Designing a minibinder against a MoaD/ThiS family protein

The target is a MoaD/ThiS family protein from Thermoprotei, or possibly one domain of it.

Target sequence: MSPRPVVVEVRGRRGDYHVATLLKWLEELREFLEEELGRRLEVRFVEEDVEYPLLLVDGKLIFEGLPGEEGYLIELIRSSAEG

Starting binder, 94 residues: DPDREAAEYYADLYLRFMRMQARRFRRFVDENGDDPEAVRQAAEEVKERLRRFYRWPLRMLKRVLPDPDEIEYYEDLFQKRQRAFADYVDDLAN

In silico complex, binder last:
Amino acid sequence: MSPRPVVVEVRGRRGDYHVATLLKWLEELREFLEEELGRRLEVRFVEEDVEYPLLLVDGKLIFEGLPGEEGYLIELIRSSAEG
Amino acid sequence: DPDREAAEYYADLYLRFMRMQARRFRRFVDENGDDPEAVRQAAEEVKERLRRFYRWPLRMLKRVLPDPDEIEYYEDLFQKRQRAFADYVDDLAN
Repeated sequence: MSPRPVVVEVRGRRGDYHVATLLKWLEELREFLEEELGRRLEVRFVEEDVEYPLLLVDGKLIFEGLPGEEGYLIELIRSSAEG
Repeated sequence: DPDREAAEYYADLYLRFMRMQARRFRRFVDENGDDPEAVRQAAEEVKERLRRFYRWPLRMLKRVLPDPDEIEYYEDLFQKRQRAFADYVDDLAN
């Protein structure tokens, strides 16, 4: 098991409602994701002037926009970070 | 059977999420029991979060299970567990 955290990065406009929702979901899901992955979760926000938020896991872009629901966000992160 | 294995994965995902939410809510009550309005608000928030989360695993179950009787079994299971969760949360909050 890697000692490094899973780095989840949200890029977008500060104040964007979808960015805020995504960050809120990641905080609500942090403990669950950490248990599921066996690794710590580090969430970062990077301000960027883009139309849709960008979701990156360990530097890899995995989604553009807001996933339709929290369960989908969990699967996006798990499938990208699992290994 | 890969279809049933996938269905059990999504059912287990929902139940693990529910269990984690119950643990988090219990901790919140333990830490904030002197603020009953905060506890009641958190109770409503966690119940709503679980209702939103319910849709994804159920949708995936319906994709992998062709038999409507099996789908009904999981729907009934999820509804019973969701009711028990709501009762547990309400008991701690009130």

The site spans two target helices and the loop residue Glu69. One helix carries Glu28, Leu29, Glu31, Phe32, Glu35 and Glu36, and the other carries Glu70, Gly71, Tyr72, Ile74, Glu75 and Arg78. The three-helix binder meets this largely acidic surface with helices 1 and 2.

All structures and outcomes here are computed, and none comes from a binding measurement. Mutations are in the binder, and each variant is compared with the baseline, the best design up to that point.

1. Arg24→Lys/Arg59→Tyr ranks about level with the starting design, which remains the baseline. On helix 1, lysine keeps the hydrogen bond to the backbone of target Glu28. On helix 2, tyrosine gives up the salt bridge to target Glu69, and binder Trp56 also loses touch with that residue. The bridge therefore seems dispensable here.

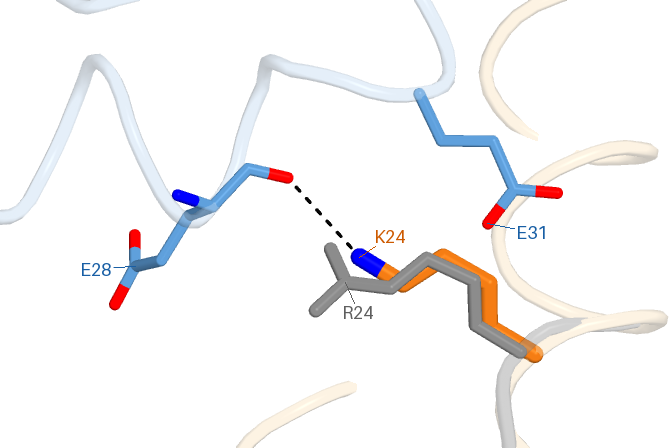
Arg24→Lys near target Glu28 and Glu31, with the old side chain gray, the new one orange and target residues blue. Dashes in these pictures mark polar contacts in a single prediction; the text counts only contacts that most of the models share.

2. Asp12→Gly/Trp56→Tyr is predicted to boost binding and becomes the baseline. Position 12, on helix 1, has no steady target contact either way. Tyr56 covers the same target residues as tryptophan: Glu69, Gly71, Tyr72 and Glu75. A smaller ring with a hydroxyl may suit this polar patch, but the two mutations cannot be credited separately.

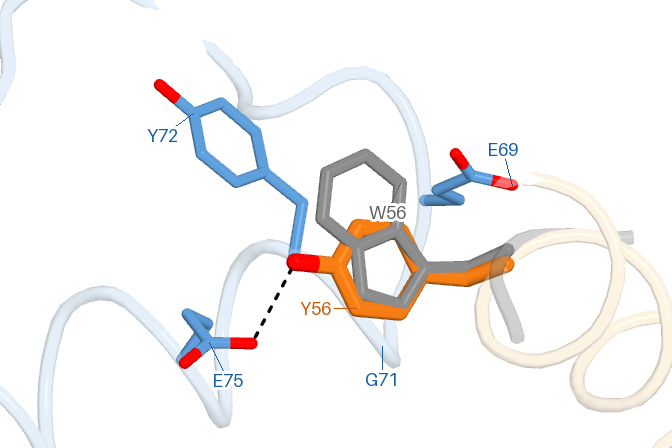
Trp56→Tyr beside target Glu69, Gly71, Tyr72 and Glu75.

3. Glu48→Gly leaves predicted binding essentially unchanged and is not kept. This helix 2 position makes no lasting contact with the target before or after.

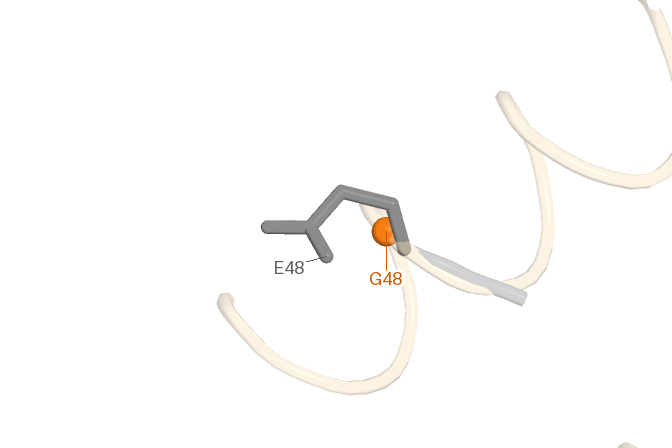
Glu48→Gly, with no target residue near enough to draw.

4. Tyr9→Asn ranks worse and is dropped. The helix 1 tyrosine lies against target Arg78 and hydrogen-bonds to it, whereas asparagine does neither, probably because it is too short. Binder Arg52 also loses a salt bridge to target Glu28.

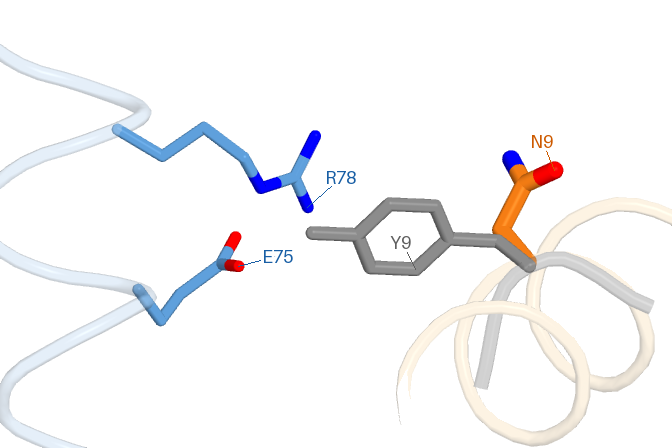
Tyr9→Asn near target Glu75 and Arg78.

5. Tyr56→Pro is predicted to diminish binding sharply and is discarded. The ring that covered target Glu69, Gly71, Tyr72 and Glu75 is gone, and the complex can no longer be modelled reliably. Proline may also distort helix 2, since it has no backbone NH to donate.

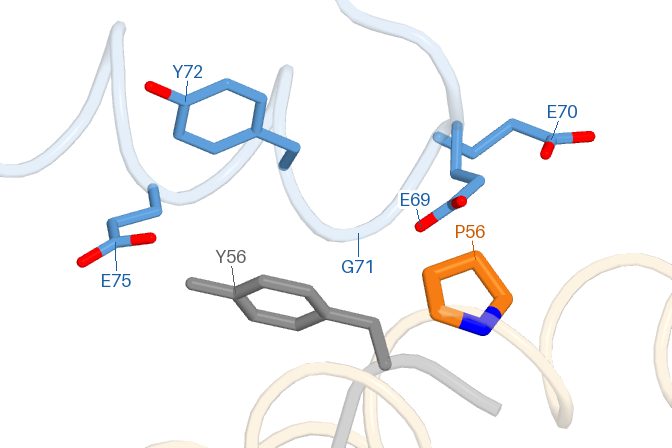
Tyr56→Pro beside target Glu69, Glu70, Gly71, Tyr72 and Glu75.

6. With Glu45→Asp/Val46→Lys/Asp91→Arg, the design is predicted to bind more tightly, and all three carry forward. None of these positions, on helices 2 and 3, holds a steady target contact. Binder Arg49 gains a salt bridge to target Glu70, while Arg52 loses its bridge to target Glu28 and Phe17 leaves target Leu29. The contacts offer no clear explanation, though added positive charge may suit the acidic site.

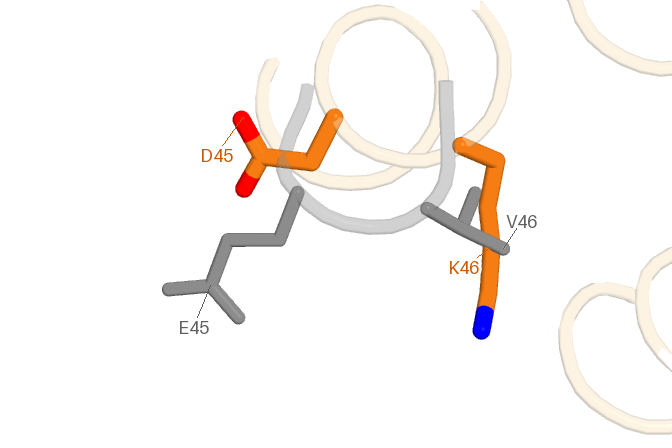
Glu45→Asp and Val46→Lys, with no target residue within drawing range.

7. Met20→His makes no appreciable difference to the ranking, so the baseline stands. Methionine on helix 1 rests against target Glu31, Phe32 and Glu35. Histidine keeps the first two contacts and hydrogen-bonds to Glu35, apparently an even trade.

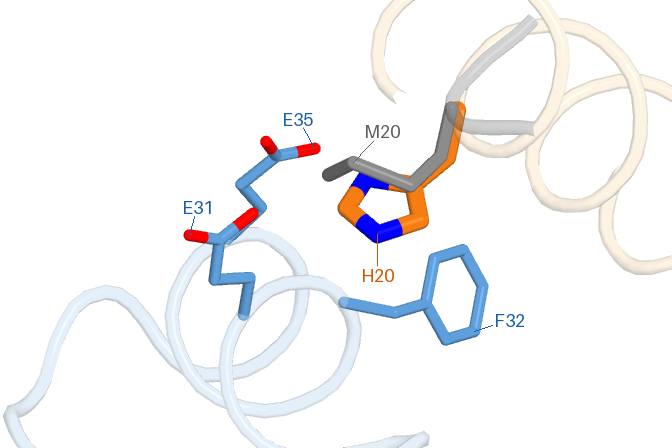
Met20→His beside target Glu31, Phe32 and Glu35.

8. Arg24→His/Phe53→Val/Arg59→Trp ranks far worse and is set aside, with no trustworthy binding arrangement. The original residues supplied, respectively, a hydrogen bond to the target's Glu28 backbone, packing against Gly71 and Ile74, and a salt bridge to Glu69. Shrinking Phe53 on helix 2 is a plausible cause, since glycine leaves room for a broad ring, but no variant tests it alone.

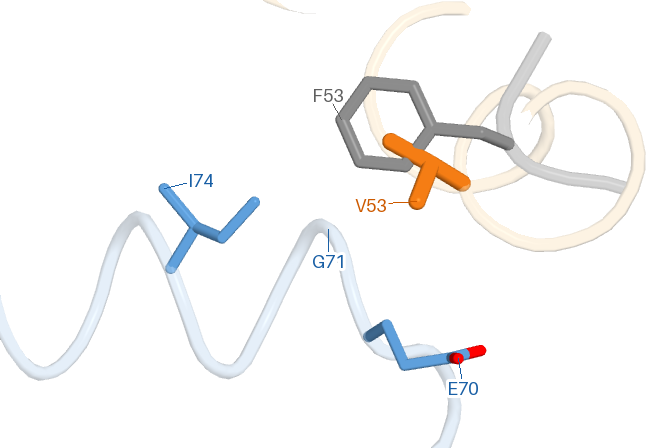
Phe53→Val near target Glu70, Gly71 and Ile74.

9. Gln21→Phe is predicted to bind much more weakly and is not adopted. The helix 1 glutamine has no steady target contact, yet replacing it leaves the binder's placement uncertain. The ring may be hard to accommodate among its present neighbors, although the contacts cannot show this.

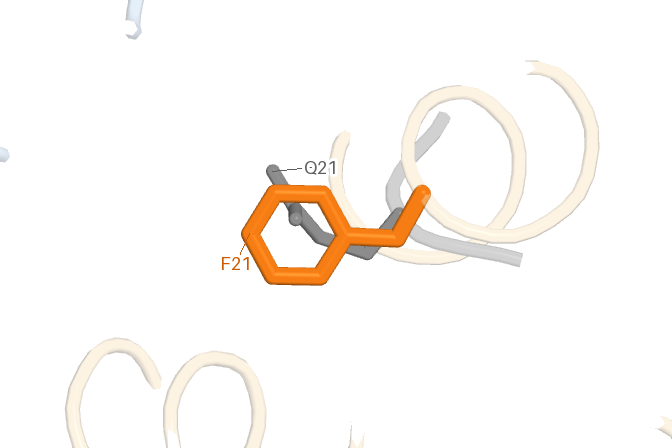
Gln21→Phe, with no target residue close enough to show.

10. Met20→His/Pro57→Val ranks better and becomes the baseline. His20 sits against target Glu31 and Phe32, while position 57 stays out of contact. Binder Tyr10 replaces Tyr9 in hydrogen-bonding to target Glu75, Phe17 regains target Ile74, and hydrogen bonds from Arg24 and Tyr56 are lost. Because Met20→His alone was neutral on the same baseline, Pro57→Val probably matters, alone or with the histidine, perhaps by letting helix 2 settle differently.

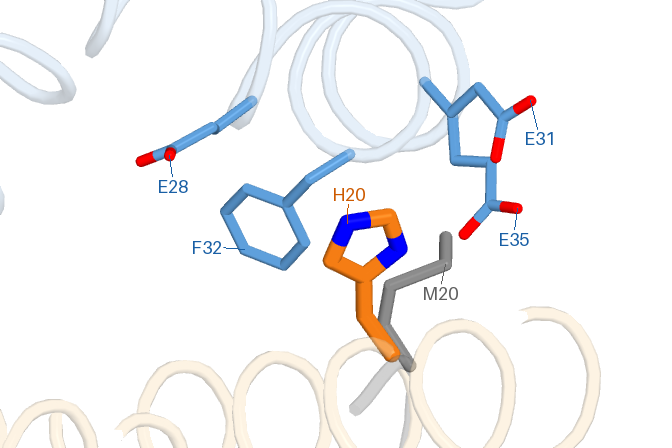
Met20→His among target Glu28, Glu31, Phe32 and Glu35.

11. Arg49→Leu is predicted to boost binding and is kept. The helix 2 arginine packed against target Glu28 and formed salt bridges with Glu28 and Glu70, whereas leucine simply rests on Glu70. Binder Tyr9 gains a hydrogen bond to target Glu75, and His20 gains them to target Glu35 and the Phe32 backbone. A compact nonpolar side chain may fit better against the glutamate's carbon stem and let the surrounding interface adjust.

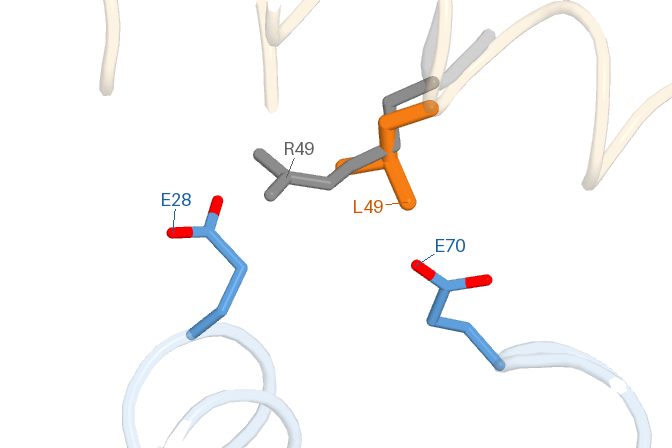
Arg49→Leu near target Glu28 and Glu70.

12. Gln21→Phe, on this baseline, is predicted to bind more tightly and carries forward. Glutamine only grazed target Glu28, but the ring packs against both Glu28 and Leu29. Binder Leu49 now reaches Glu28 too, although Phe53 slips off target Ile74. The mutation ranked far worse in variant 9, so the intervening changes at positions 20, 49 and 57 presumably create a setting that suits it.

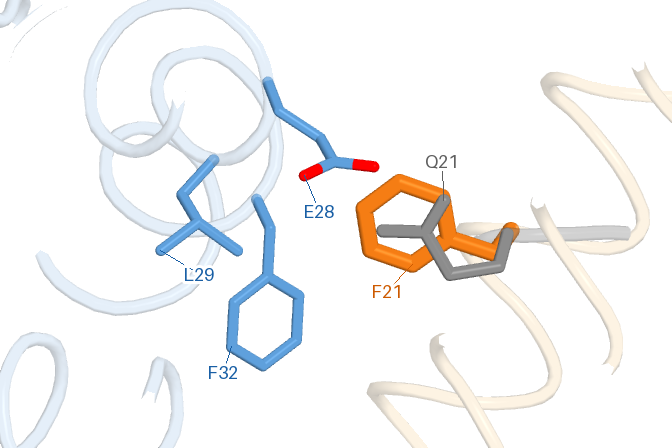
Gln21→Phe beside target Glu28, Leu29 and Phe32.

13. Phe21→Ile/Arg27→Thr is predicted to diminish binding and is dropped. Isoleucine loses target Leu29 and only brushes Glu28, while threonine on helix 1 forfeits the salt bridge to target Glu31. Binder His20 and Arg24 form new contacts with Glu28, apparently without compensating. Either mutation could be responsible.

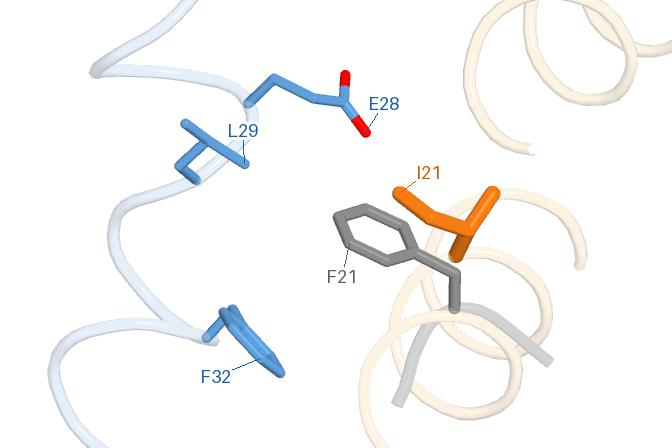
Phe21→Ile near target Leu29, Phe32 and Glu28.

14. Met18→Ala/Val39→Ile ranks much like the baseline and is not retained. Neither position, on helices 1 and 2 respectively, engages the target. Binder Phe53 recovers target Ile74 while Phe21 loses target Leu29, changes that may offset each other.

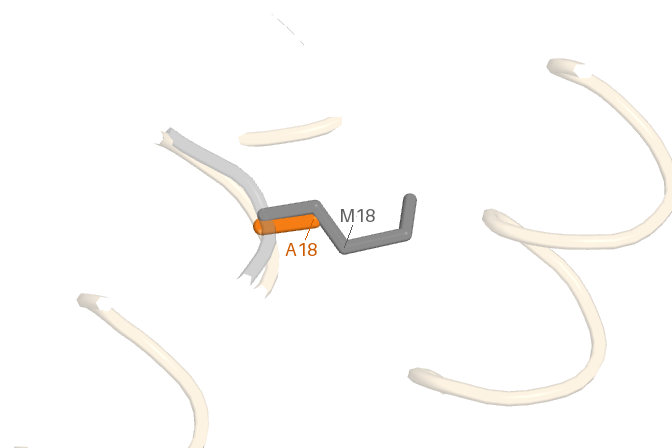
Met18→Ala, with no target residue nearby to draw.

15. Asp30→Glu/Asp69→Gly has little effect on predicted binding, and the baseline stays. These binder positions, on helices 1 and 3, lack steady target contacts in both designs.

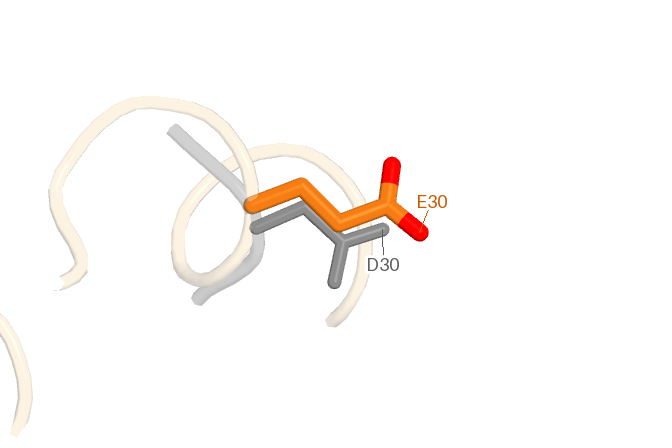
Asp30→Glu, with no target residue in drawing range.

16. Phe21→Leu/Arg59→His ranks worse and is discarded. Like isoleucine, leucine misses target Leu29 and hardly reaches Glu28, and binder His20 again loses its hydrogen bond to target Glu35. His59 gives up the salt bridge to target Glu69. Since variant 1 tolerated losing that bridge, removing the ring at 21 is the likelier cause.

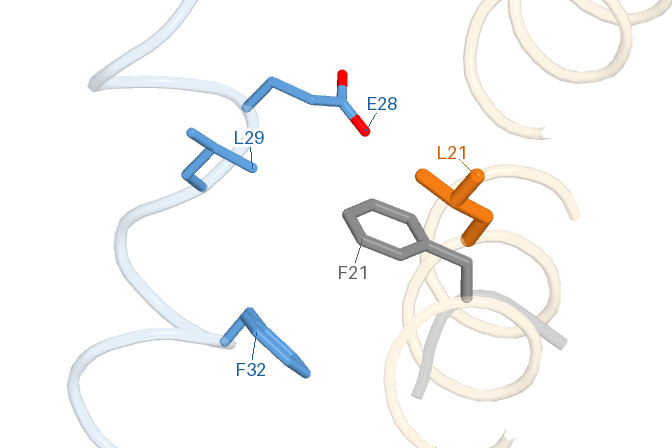
Phe21→Leu beside target Glu28, Leu29 and Phe32.

17. Arg16→Met/Tyr56→Phe/Met60→Ala is predicted to bind far more weakly and is rejected, yielding no dependable model of the complex. Methionine cannot replace the helix 1 arginine's salt bridge to target Glu36, and phenylalanine lacks the hydroxyl for Tyr56's hydrogen bond to target Glu75. Met60, on helix 2, had only skimmed Glu75. The polar losses are reasonable suspects, but their shares are unknown.

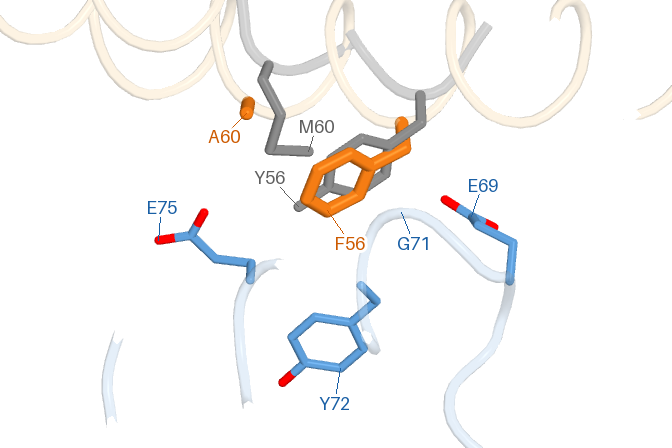
Tyr56→Phe and Met60→Ala near target Glu69, Gly71, Tyr72 and Glu75.

18. Glu8→Arg ranks about the same and is not kept. Neither side chain at this helix 1 position holds a target contact, which suggests that extra positive charge does not automatically help.

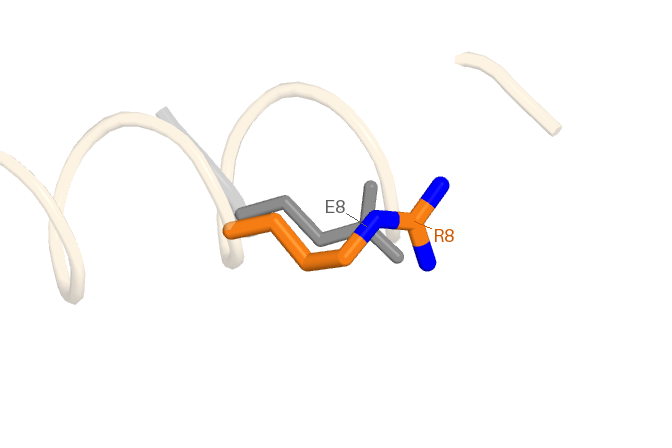
Glu8→Arg, with no target residue close enough to draw.

The best design is variant 12, which ranks far better than the start and has a confidently predicted interface. It carries Asp12→Gly/Met20→His/Gln21→Phe/Glu45→Asp/Val46→Lys/Arg49→Leu/Trp56→Tyr/Pro57→Val/Asp91→Arg.

Final sequence: DPDREAAEYYAGLYLRFMRHFARRFRRFVDENGDDPEAVRQAAEDKKELLRRFYRYVLRMLKRVLPDPDEIEYYEDLFQKRQRAFADYVDRLAN

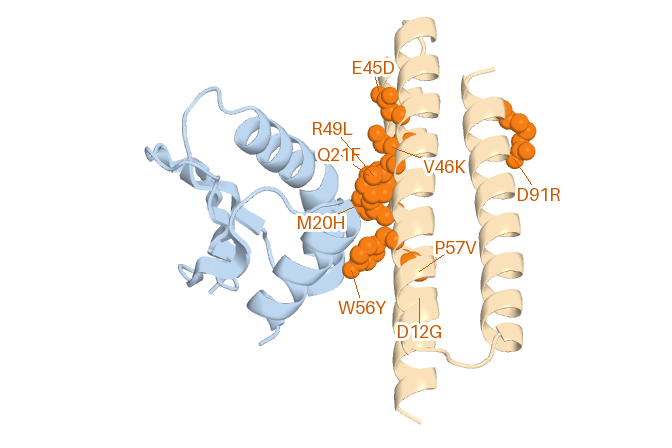
The final complex, with the target pale blue, the binder pale orange and side chains that differ from the start as orange spheres.

For this target, the predictions favor a nonpolar, ring-rich center. Binder Leu13, Phe17 and Phe21 together cover target Leu29, Phe32 and Ile74, while Phe53 and Tyr56 lie over target Gly71. Position 49 does better as leucine than arginine despite its acidic partners, and phenylalanine at 21 is favored only after the changes at 20, 49 and 57. Position 20 accepts methionine or histidine.

Around that center, the models favor tyrosines that both pack and hydrogen-bond: binder Tyr9 rests on target Arg78, and Tyr10 and Tyr56 bond to target Glu75. Binder arginines 16, 23, 27, 52 and 59 pair with target glutamates 36, 35, 31, 70 and 69, respectively, though these bridges are not tested singly and the last appears optional. Arginine or lysine at 24 reaches the target's Glu28 backbone.

The predictions argue against asparagine at 9 and proline at 56, and probably at 57. With less certainty, because those mutations came in combination, they also disfavor smaller aliphatic residues at 21 or 53 and removing the polar groups at 16 and 56 together.